Target, a nuclear transport factor 2 family protein from Alphaproteobacteria (possibly one domain of it): MQMSVEENKQVVRDYFSASAVGDLARLDQLIADDATRWMIPSTPFSGVANKAEMMAAFEAVSGASDEPFGNEVEHITAEDNRVSVTATSYLKLRSGKVYANQYHFLFFVENGKITSIKEYFDTAHFNEIFTPEEMAKLG
Starting binder, a 75-residue minibinder: MIRFSEVSKEEVLEVAEAGKGSEQMIYIFMMIQGIERILSNKDFDPDSPLGKRLEEALERYIDRLEEMLEAYRNQ

Here is the predicted structure of the unmutated complex.
């Protein structure tokens, strides 16, 4: 089934809305079972994760805060099955530290489901906040 | 039947501070915690395809963590 550019953008908007409230069931529906997520090198999370691994990592990081995890989406641009997003991500950790990063996401969408995500962000800031000590306190 | 880890945060931190595979052990522990939070969510179906894959990943991560802790305890 061919999806329009606007439909692909909406899948991605729904992904960010579901992540903002931790809606696991909705994320499971939006992400293809064989999806992969790639993160830019030089963090403990870097490289390619399968769907289960990306969901687990998301949940672990979200568990580090009593406040909503938020992506402030800035721009969404799409062509064919690709959706490109610029956003600021924010998480206040229970320790009091603040993770506030700037991301570029490239989503691939097929048949109303995300099949691939590439994430680019400031790895120096990531590693400054998510030290081994902070990671052990997640959840 | 879902197998949950019995390892405490305090034990993992103690071993990591001793310098025994610290980054990988911490990452594995974090992934265990994330998976267990999903599988313990009352609104999540553990028998779904995703649930089955999470259980498989959890088993593997717990086994690896226990192997790393056993190596530490036998030094």
């Amino acid at each position: 089934m061919q999806m329009s550019v606007e439909e692909n953008k909406q899948v991605v908007r729904d992904y960010f809305s579901a992540s903002a409230v931790g809606d696991l069931a909705r994320l499971d529906q939006l992400i293809a079972d064989d999806a992969t997520r790639w993160m830019i090198p030089s963090t403990p999370f870097s490289g390619v994760a399968n769907k289960a691994e990306m969901m687990a990592a998301f949940e672990a990081v979200s568990g580090a805060s009593d406040e909503p995890f938020g992506n402030e989406v800035e721009h969404i641009t799409a062509e064919d099955n690709r959706v490109s997003v610029t956003a600021t991500s924010y998480l206040k950790l229970r320790s009091g530290k603040v993770y506030a990063n700037q991301y570029h996401f490239l989503f691939f969408v097929e048949n109303g489901k995300i099949t691939s995500i590439k994430e680019y962000f400031d790895t120096a800031h990531f590693n400054e906040i998510f030290t081994p000590e902070e990671m052990a306190k997640l959840g | 039947m879902i197998r949950f880890s019995e390892v405490s945060k305090e034990e993992v931190l103690e071993v990591a501070e001793a310098g025994k595979g610290s980054e990988q052990m911490i990452y594995i522990f974090m992934m265990i915690q994330g998976i267990e939070r999903i599988l313990s969510n009352k609104d999540f179906d553990p028998d779904s395809p995703l649930g089955k894959r999470l259980e498989e990943a959890l088993e593997r991560y717990i086994d690896r963590l226990e192997e790393m802790l056993e190596a530490y305890r036998n030094q």

The site on the target is mostly nonpolar. Helix residues such as Leu24, Ala52, Met55, Ala56, Ala60, Met135 and Ala136 make up much of it, with Pro44 and Phe45 on a loop. Acidic residues, including Asp28, Asp33, Glu53, Glu59 and Glu133, are dotted around it. The binder has three helices, and helix 2 supplies most of the starting contacts. Everything reported here, structures and outcomes alike, is a model's prediction and not a laboratory result. Each variant is compared with the running best, which at first is the starting binder.

### L54F on helix 3

Is predicted binding to the target worse or better with L54F? The binder's Leu54 rests against the target's Ala52.

Worse. Phe54 keeps Ala52 and reaches the target's Met55, but the binder's neighboring Leu50 loses its own hold on Ala52. The larger ring probably crowds a spot that leucine already fits. The starting binder stays the running best.

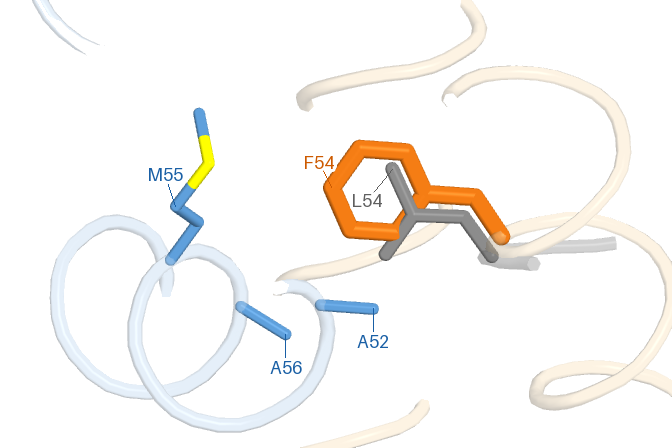
L54F beside the target's Ala52, Met55 and Ala56, with the old side chain gray, the new one orange and target residues blue. Throughout, dashed lines are the polar contacts of just the one model drawn; the text follows the consensus of the predictions, so the two can differ.

### R37Q + I38L + L50Q across helices 2 and 3

Is the R37Q + I38L + L50Q variant predicted to bind the target worse than the running best? Arg37 forms a salt bridge with the target's Glu59. Ile38 lies against the target's Leu24, Met55 and Glu59, and Leu50 against its Asp28, Ala52 and Met55.

Yes, far worse. The model can't place this variant reliably, so there are no new contacts to read. Losing a charge pair and putting a polar side chain among nonpolar neighbors may both hurt, but the three edits can't be separated.

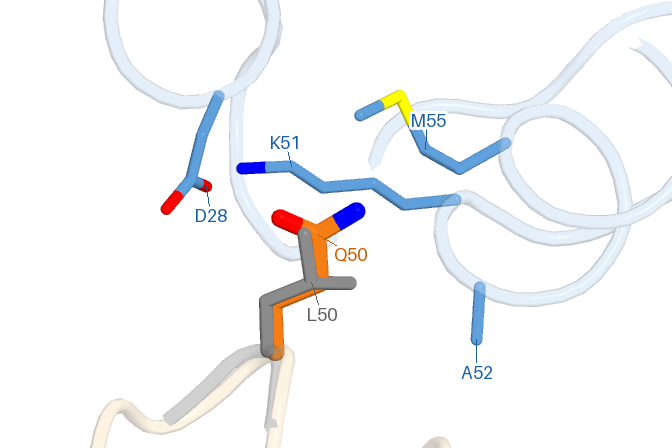
L50Q, laid onto the earlier design's pose, near the target's Asp28, Lys51, Ala52 and Met55.

### I38R on helix 2

If I38R were adopted, would it be worth keeping for binding, according to the model? Ile38 sits against the target's Leu24, Met55 and Glu59.

No, predicted binding declines sharply. Arg38 makes a salt bridge with Glu59 but gives up Leu24 and Met55. The whole pose shifts, and the binder's Met30 loses the target's Phe45 and Ala60. One new charge pair probably doesn't repay the lost nonpolar contact.

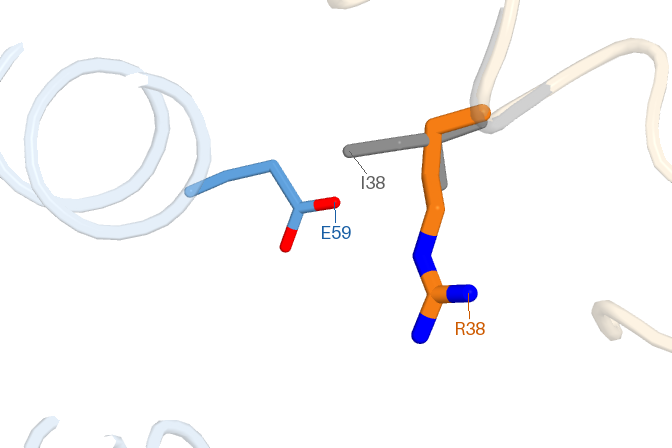
I38R near the target's Glu59, with the old binder laid onto the new pose.

### I26G on helix 2

Does I26G raise, lower or preserve predicted binding? Ile26 lies against the target's Pro132, Met135 and Ala136.

It raises it. Gly26 only grazes Met135, yet helix 1 of the binder gains: Lys9 hydrogen-bonds to the backbone of the target's Lys137, and Val12 meets its Ala136. Removing the bulk probably lets the neighboring helix sit closer. I26G is carried forward as the new running best.

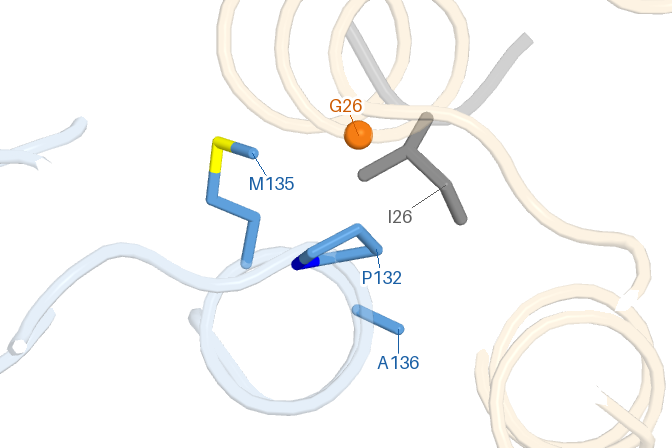
I26G near the target's Pro132, Met135 and Ala136.

### P49K on helix 3

Is the P49K variant predicted to be a stronger binder than the running best? Pro49 has no steady contact with the target.

No, the two are about equivalent. Lys49 does form a salt bridge with the target's Asp33, but a charge pair exposed to water often adds little. The running best is unchanged.

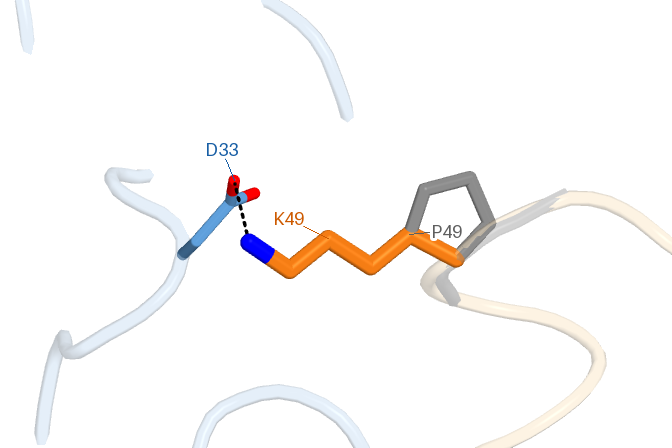
P49K and the target's Asp33.

### Y27I on helix 2

If the binder carried Y27I, would its predicted binding get stronger? Tyr27 lies against the target's Pro44 and Phe45.

No, it would weaken greatly. Ile27 keeps Pro44 and picks up the target's Met135, but loses Phe45. Nearby, the binder's Glu23, Met30 and Met31 each drop a contact as well. The likely problem is the missing aromatic ring, which suits a proline and a phenylalanine.

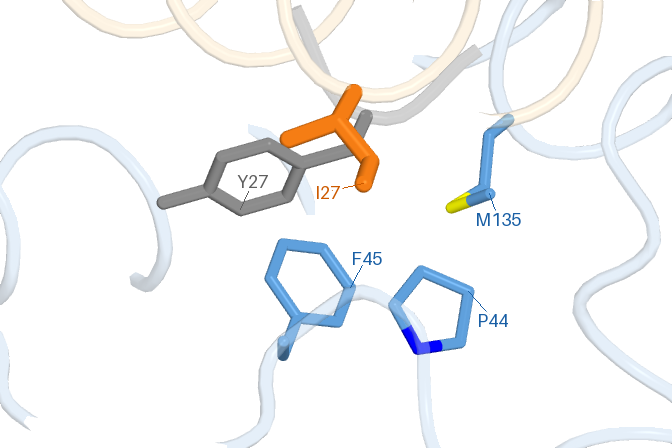
Y27I near the target's Pro44, Phe45 and Met135.

### V12L on helix 1

Does V12L make predicted binding worse or better? Val12 touches the target's Ala136.

Neither, to any clear degree. Leu12 keeps that contact, while the binder's Lys9 lets go of the target's Lys137 and Glu17 of its Glu133. Swapping one nonpolar side chain for a similar one probably changes little here. The running best stands.

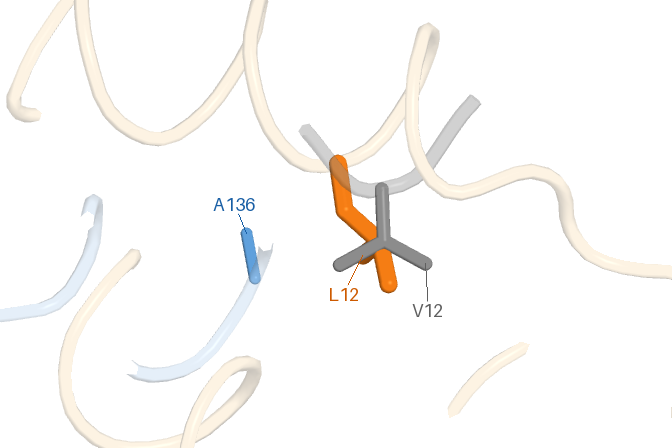
V12L against the target's Ala136.

### K9F + V12A + I35E on helices 1 and 2

Is the K9F + V12A + I35E variant predicted to be worse at binding than the running best? Lys9 hydrogen-bonds to the backbone of the target's Lys137 and Gly139, Val12 touches its Ala136, and Ile35 its Ala56.

Yes, much worse, and again the model finds no trustworthy placement. An acid replacing the nonpolar side chain at 35 is a plausible cause, but nothing here isolates it.

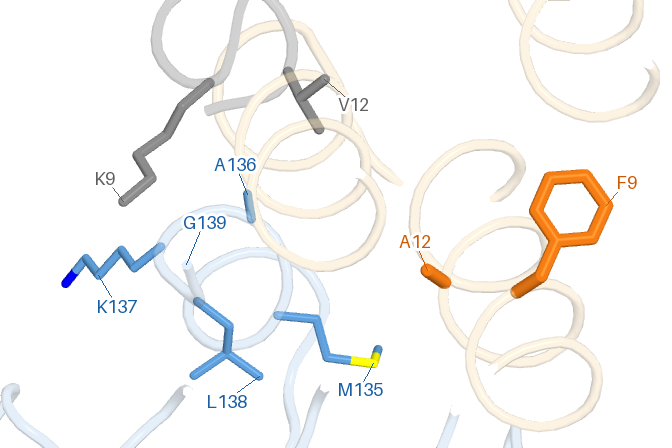
K9F and V12A, laid onto the earlier design's pose, near the target's Met135, Ala136, Lys137, Leu138 and Gly139.

### L13K + E23Y + Q33R on helices 1 and 2

Would L13K + E23Y + Q33R be worth keeping, going by predicted binding? Leu13 rests on the target's Ala136 and Lys137, Glu23 on its Pro44 and Pro132, and Gln33 just reaches its Leu138 and Gly139.

Not especially; binding barely changes. Tyr23 adds the target's Asn127 and Thr131, including a hydrogen bond to the backbone of Asn127, and Arg33 settles on Gly139. Lys13 only brushes Ala136, and the binder's Lys9 loses Lys137. Gains and losses may simply cancel.

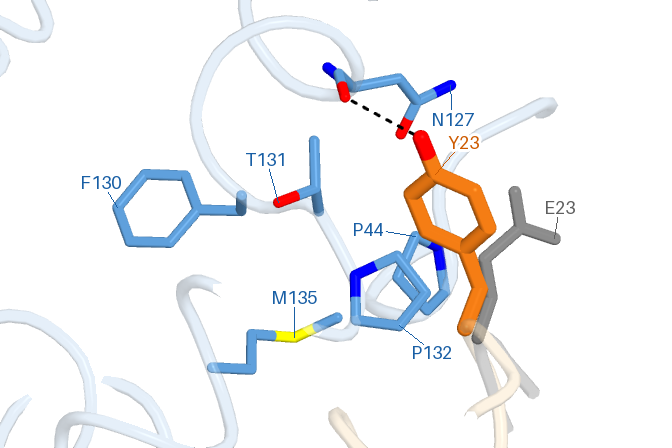
E23Y among the target's Pro44, Asn127, Phe130, Thr131, Pro132 and Met135.

### L13V on helix 1

Is predicted binding raised, lowered or preserved by L13V? Leu13 contacts the target's Ala136 and Lys137.

Preserved, near enough. Val13 keeps both contacts. The binder's Glu17 gains a salt bridge with Lys137, while its Arg53 loses a hydrogen bond to the backbone of the target's Asp33. The shorter side chain is probably still nonpolar enough for this spot.

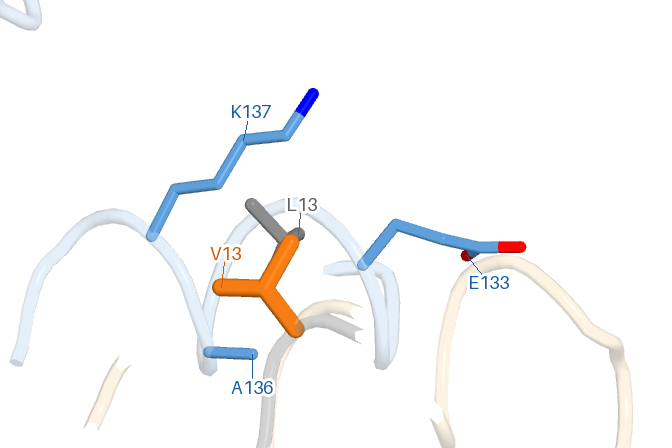
L13V near the target's Glu133, Ala136 and Lys137.

### A16V + E17Y + G34Y on helices 1 and 2

Is the A16V + E17Y + G34Y variant predicted to bind more strongly than the running best? Ala16 and Glu17 both touch the target's Glu133, the latter despite its like charge. Gly34 skims the target's Ala56, Glu59 and Ala60.

No, it is far weaker, with no dependable pose to examine. All three edits add bulk, and a tyrosine where glycine sits so near the target may be too large, but the edits weren't tested apart.

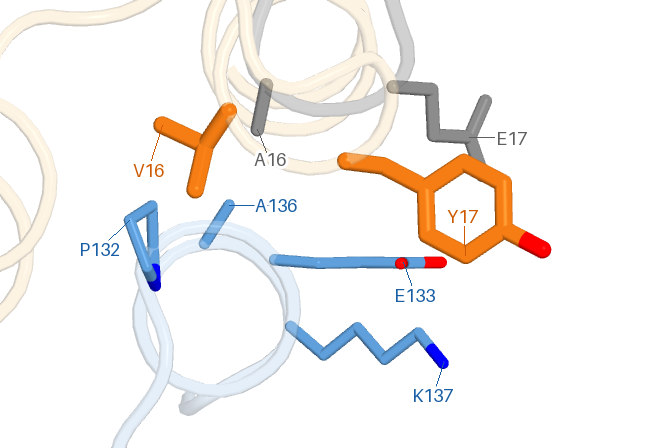
E17Y and A16V, laid onto the earlier design's pose, near the target's Pro132, Glu133, Ala136 and Lys137.

### R53S on helix 3

If the binder carried R53S, would predicted binding get stronger? Arg53 hydrogen-bonds to the backbone of the target's Asp33.

No, it would stay about the same. Ser53 loses that bond and only skims the target's Ala52. The hydrogen bond is probably too exposed to water to matter much.

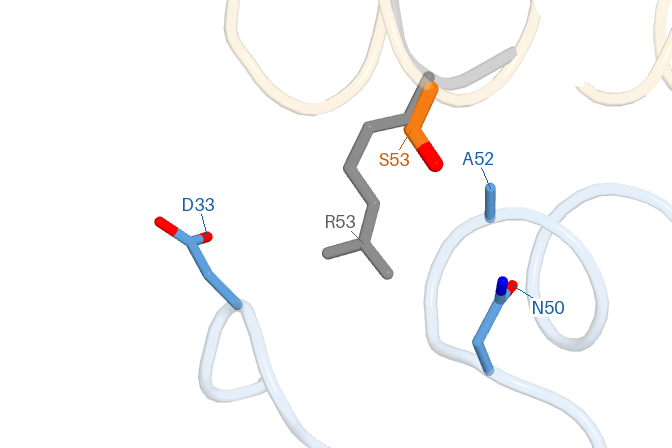
R53S near the target's Asp33, Asn50 and Ala52.

### M30F + G34A + R53D on helices 2 and 3

Is predicted binding worse or better with M30F + G34A + R53D? Met30 reaches the target's Phe45, Ala60, Val61, Met135 and Leu138. Gly34 sits lightly by its Ala56, Glu59 and Ala60, and Arg53 bonds to the backbone of its Asp33.

Neither; it is about unchanged. Phe30 keeps all of Met30's contacts and adds the target's Ala64 and Phe130, and Ala34 rests on Glu59 and Ala60. Asp53 loses the bond to Asp33, and the binder's Glu23 leaves the target's Pro44 and Pro132. The added ring contacts may be offset by these losses.

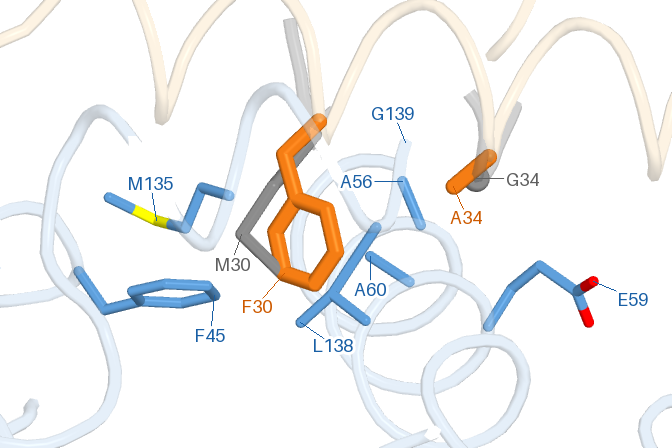
M30F and G34A near the target's Phe45, Ala56, Glu59, Ala60, Met135, Leu138 and Gly139.

### S22V in the loop before helix 2

Is the S22V variant predicted to be a poorer binder than the running best? Ser22 makes only slight contact with the target's Pro132.

Yes, it is worse. Val22 has no steady contact, the binder's Val12 loses the target's Ala136, and its Glu23 loses Pro44. Tyr61 of the binder gains Glu53. These changes don't fully explain the decline.

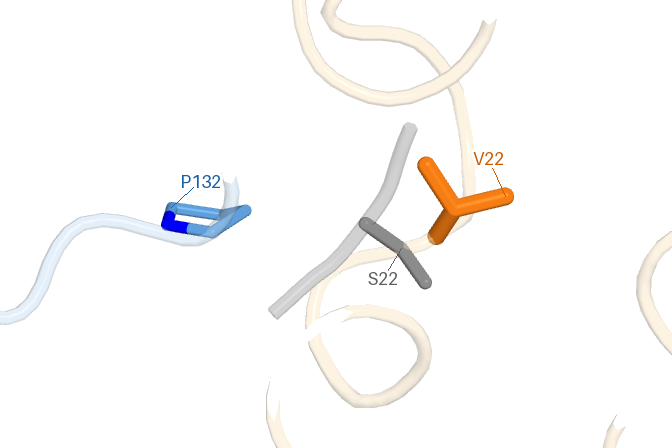
S22V near the target's Pro132.

### Y27L on helix 2

Would adopting Y27L pay off in predicted binding? Tyr27 still rests on the target's Pro44 and Phe45 in the running best.

No, binding declines. Leu27 touches the same two residues, but around it the binder's Glu23 loses the target's Pro132, Met30 its Met135, and Met31 its Ala56. As with isoleucine, the absent aromatic ring is the likely reason.

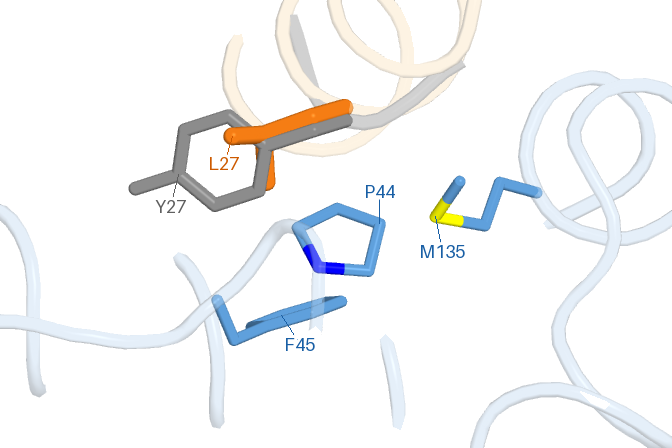
Y27L near the target's Pro44, Phe45 and Met135.

### L13N on helix 1

Does L13N raise, lower or preserve predicted binding? Leu13 lies on the target's Ala136 and Lys137.

It roughly preserves it. Asn13 just grazes both residues, and the binder's Lys9 loses its contacts with Lys137. This position probably contributes little, since a polar side chain costs nothing clear.

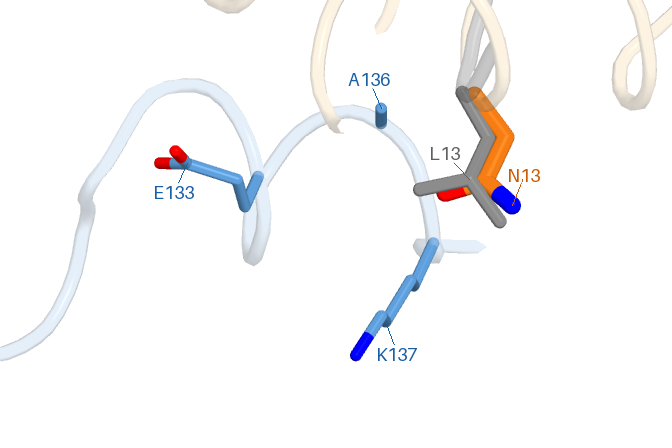
L13N near the target's Glu133, Ala136 and Lys137.

### V7A + Y27F + A57L across the three helices

Is the V7A + Y27F + A57L variant predicted to be stronger than the running best? Tyr27 rests on the target's Pro44 and Phe45, while Val7 and Ala57 have no steady contact.

Yes, stronger. Phe27 keeps both contacts, Leu57 newly covers the target's Ala52 and Glu53, and Ala7 still touches nothing. The binder's Asn41 and Phe44 gain Leu24, though Lys9 loses Lys137. The extra nonpolar contact from Leu57 may help, but the edits weren't separated. All three join I26G in the new running best.

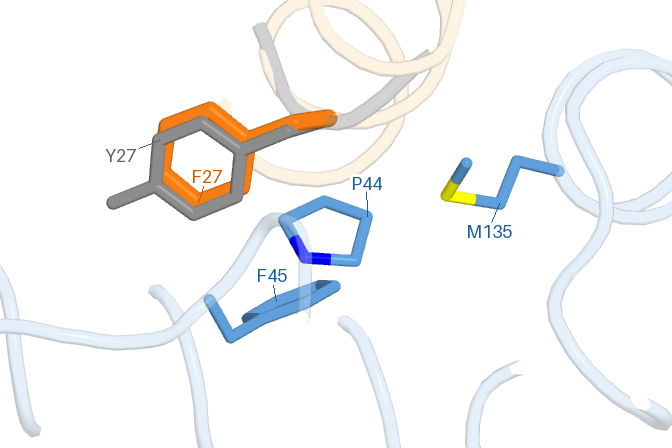
Y27F near the target's Pro44, Phe45 and Met135.

### G26R on helix 2

If the binder carried G26R, would predicted binding get stronger? Gly26 only skims the target's Met135.

No, it would weaken. Arg26 lies on the target's Pro132, but the binder's Val12 loses Ala136, Phe29 loses Gly139 and Met30 loses Val61. A large side chain probably disturbs the close fit here.

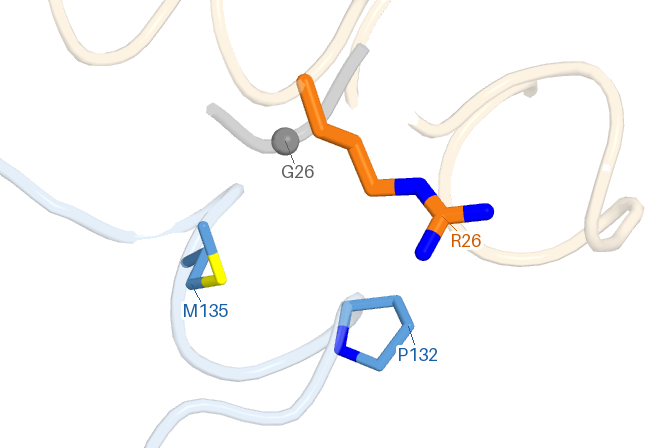
G26R near the target's Pro132 and Met135.

### S22Y + F29T + I38R on the loop and helix 2

Is predicted binding worse or better with S22Y + F29T + I38R? Ser22 hardly meets the target's Pro132, Phe29 covers its Ala136 and Gly139, and Ile38 its Leu24, Met55 and Glu59.

Far worse. Tyr22 still hardly meets Pro132, Thr29 loses Gly139, and Arg38 gains a salt bridge with Glu59 but loses Met55. Trading nonpolar contact for polar groups probably costs more than the charge pair returns, though the edits' shares are unknown.

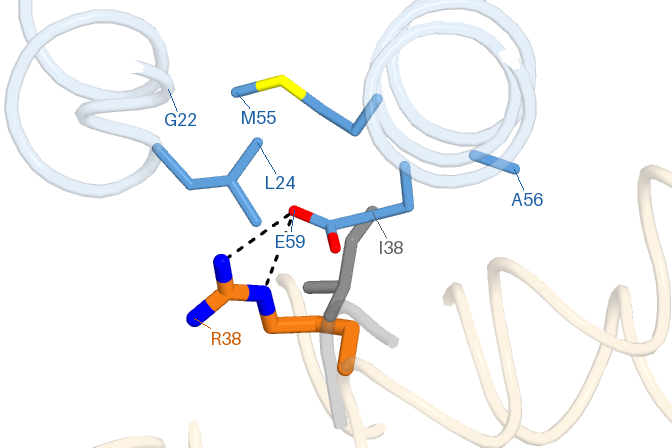
I38R near the target's Gly22, Leu24, Met55, Ala56 and Glu59.

### The final design

The overall best is the starting binder with I26G + V7A + Y27F + A57L, predicted to bind better than the start.

Final binder: MIRFSEASKEEVLEVAEAGKGSEQMGFIFMMIQGIERILSNKDFDPDSPLGKRLEELLERYIDRLEEMLEAYRNQ

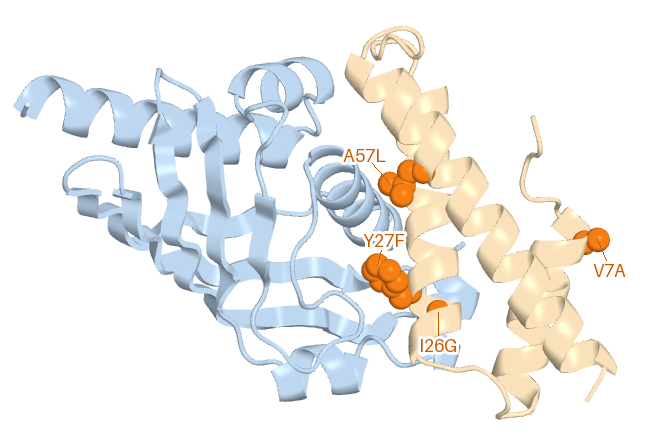
The whole final complex, with the target pale blue, the binder pale orange, and side chains that differ from the start as orange spheres.

### What this target wants from a binder

The predictions favor a nonpolar helix 2 with an aromatic ring at 27, set against the target's Pro44 and Phe45. Isoleucine and leucine both fall short there, while phenylalanine appears in the best design, though alongside other edits. Position 38 needs a nonpolar side chain against Leu24 and Met55. Arginine fares badly there alone and in combination, even when it pairs with Glu59.

Position 26 favors glycine over isoleucine or arginine, so bulk is best avoided there. On helix 3, leucine beats phenylalanine at 54, and leucine at 57 looks promising but was never isolated. Arg37's salt bridge with Glu59 is sensible to keep, although its loss was tested only alongside other edits.

Positions 12, 13, 49 and 53 look forgiving, which makes them reasonable places to tune other properties. The main things to avoid are charge in place of nonpolar contact, and extra bulk where the helices already sit close to the target.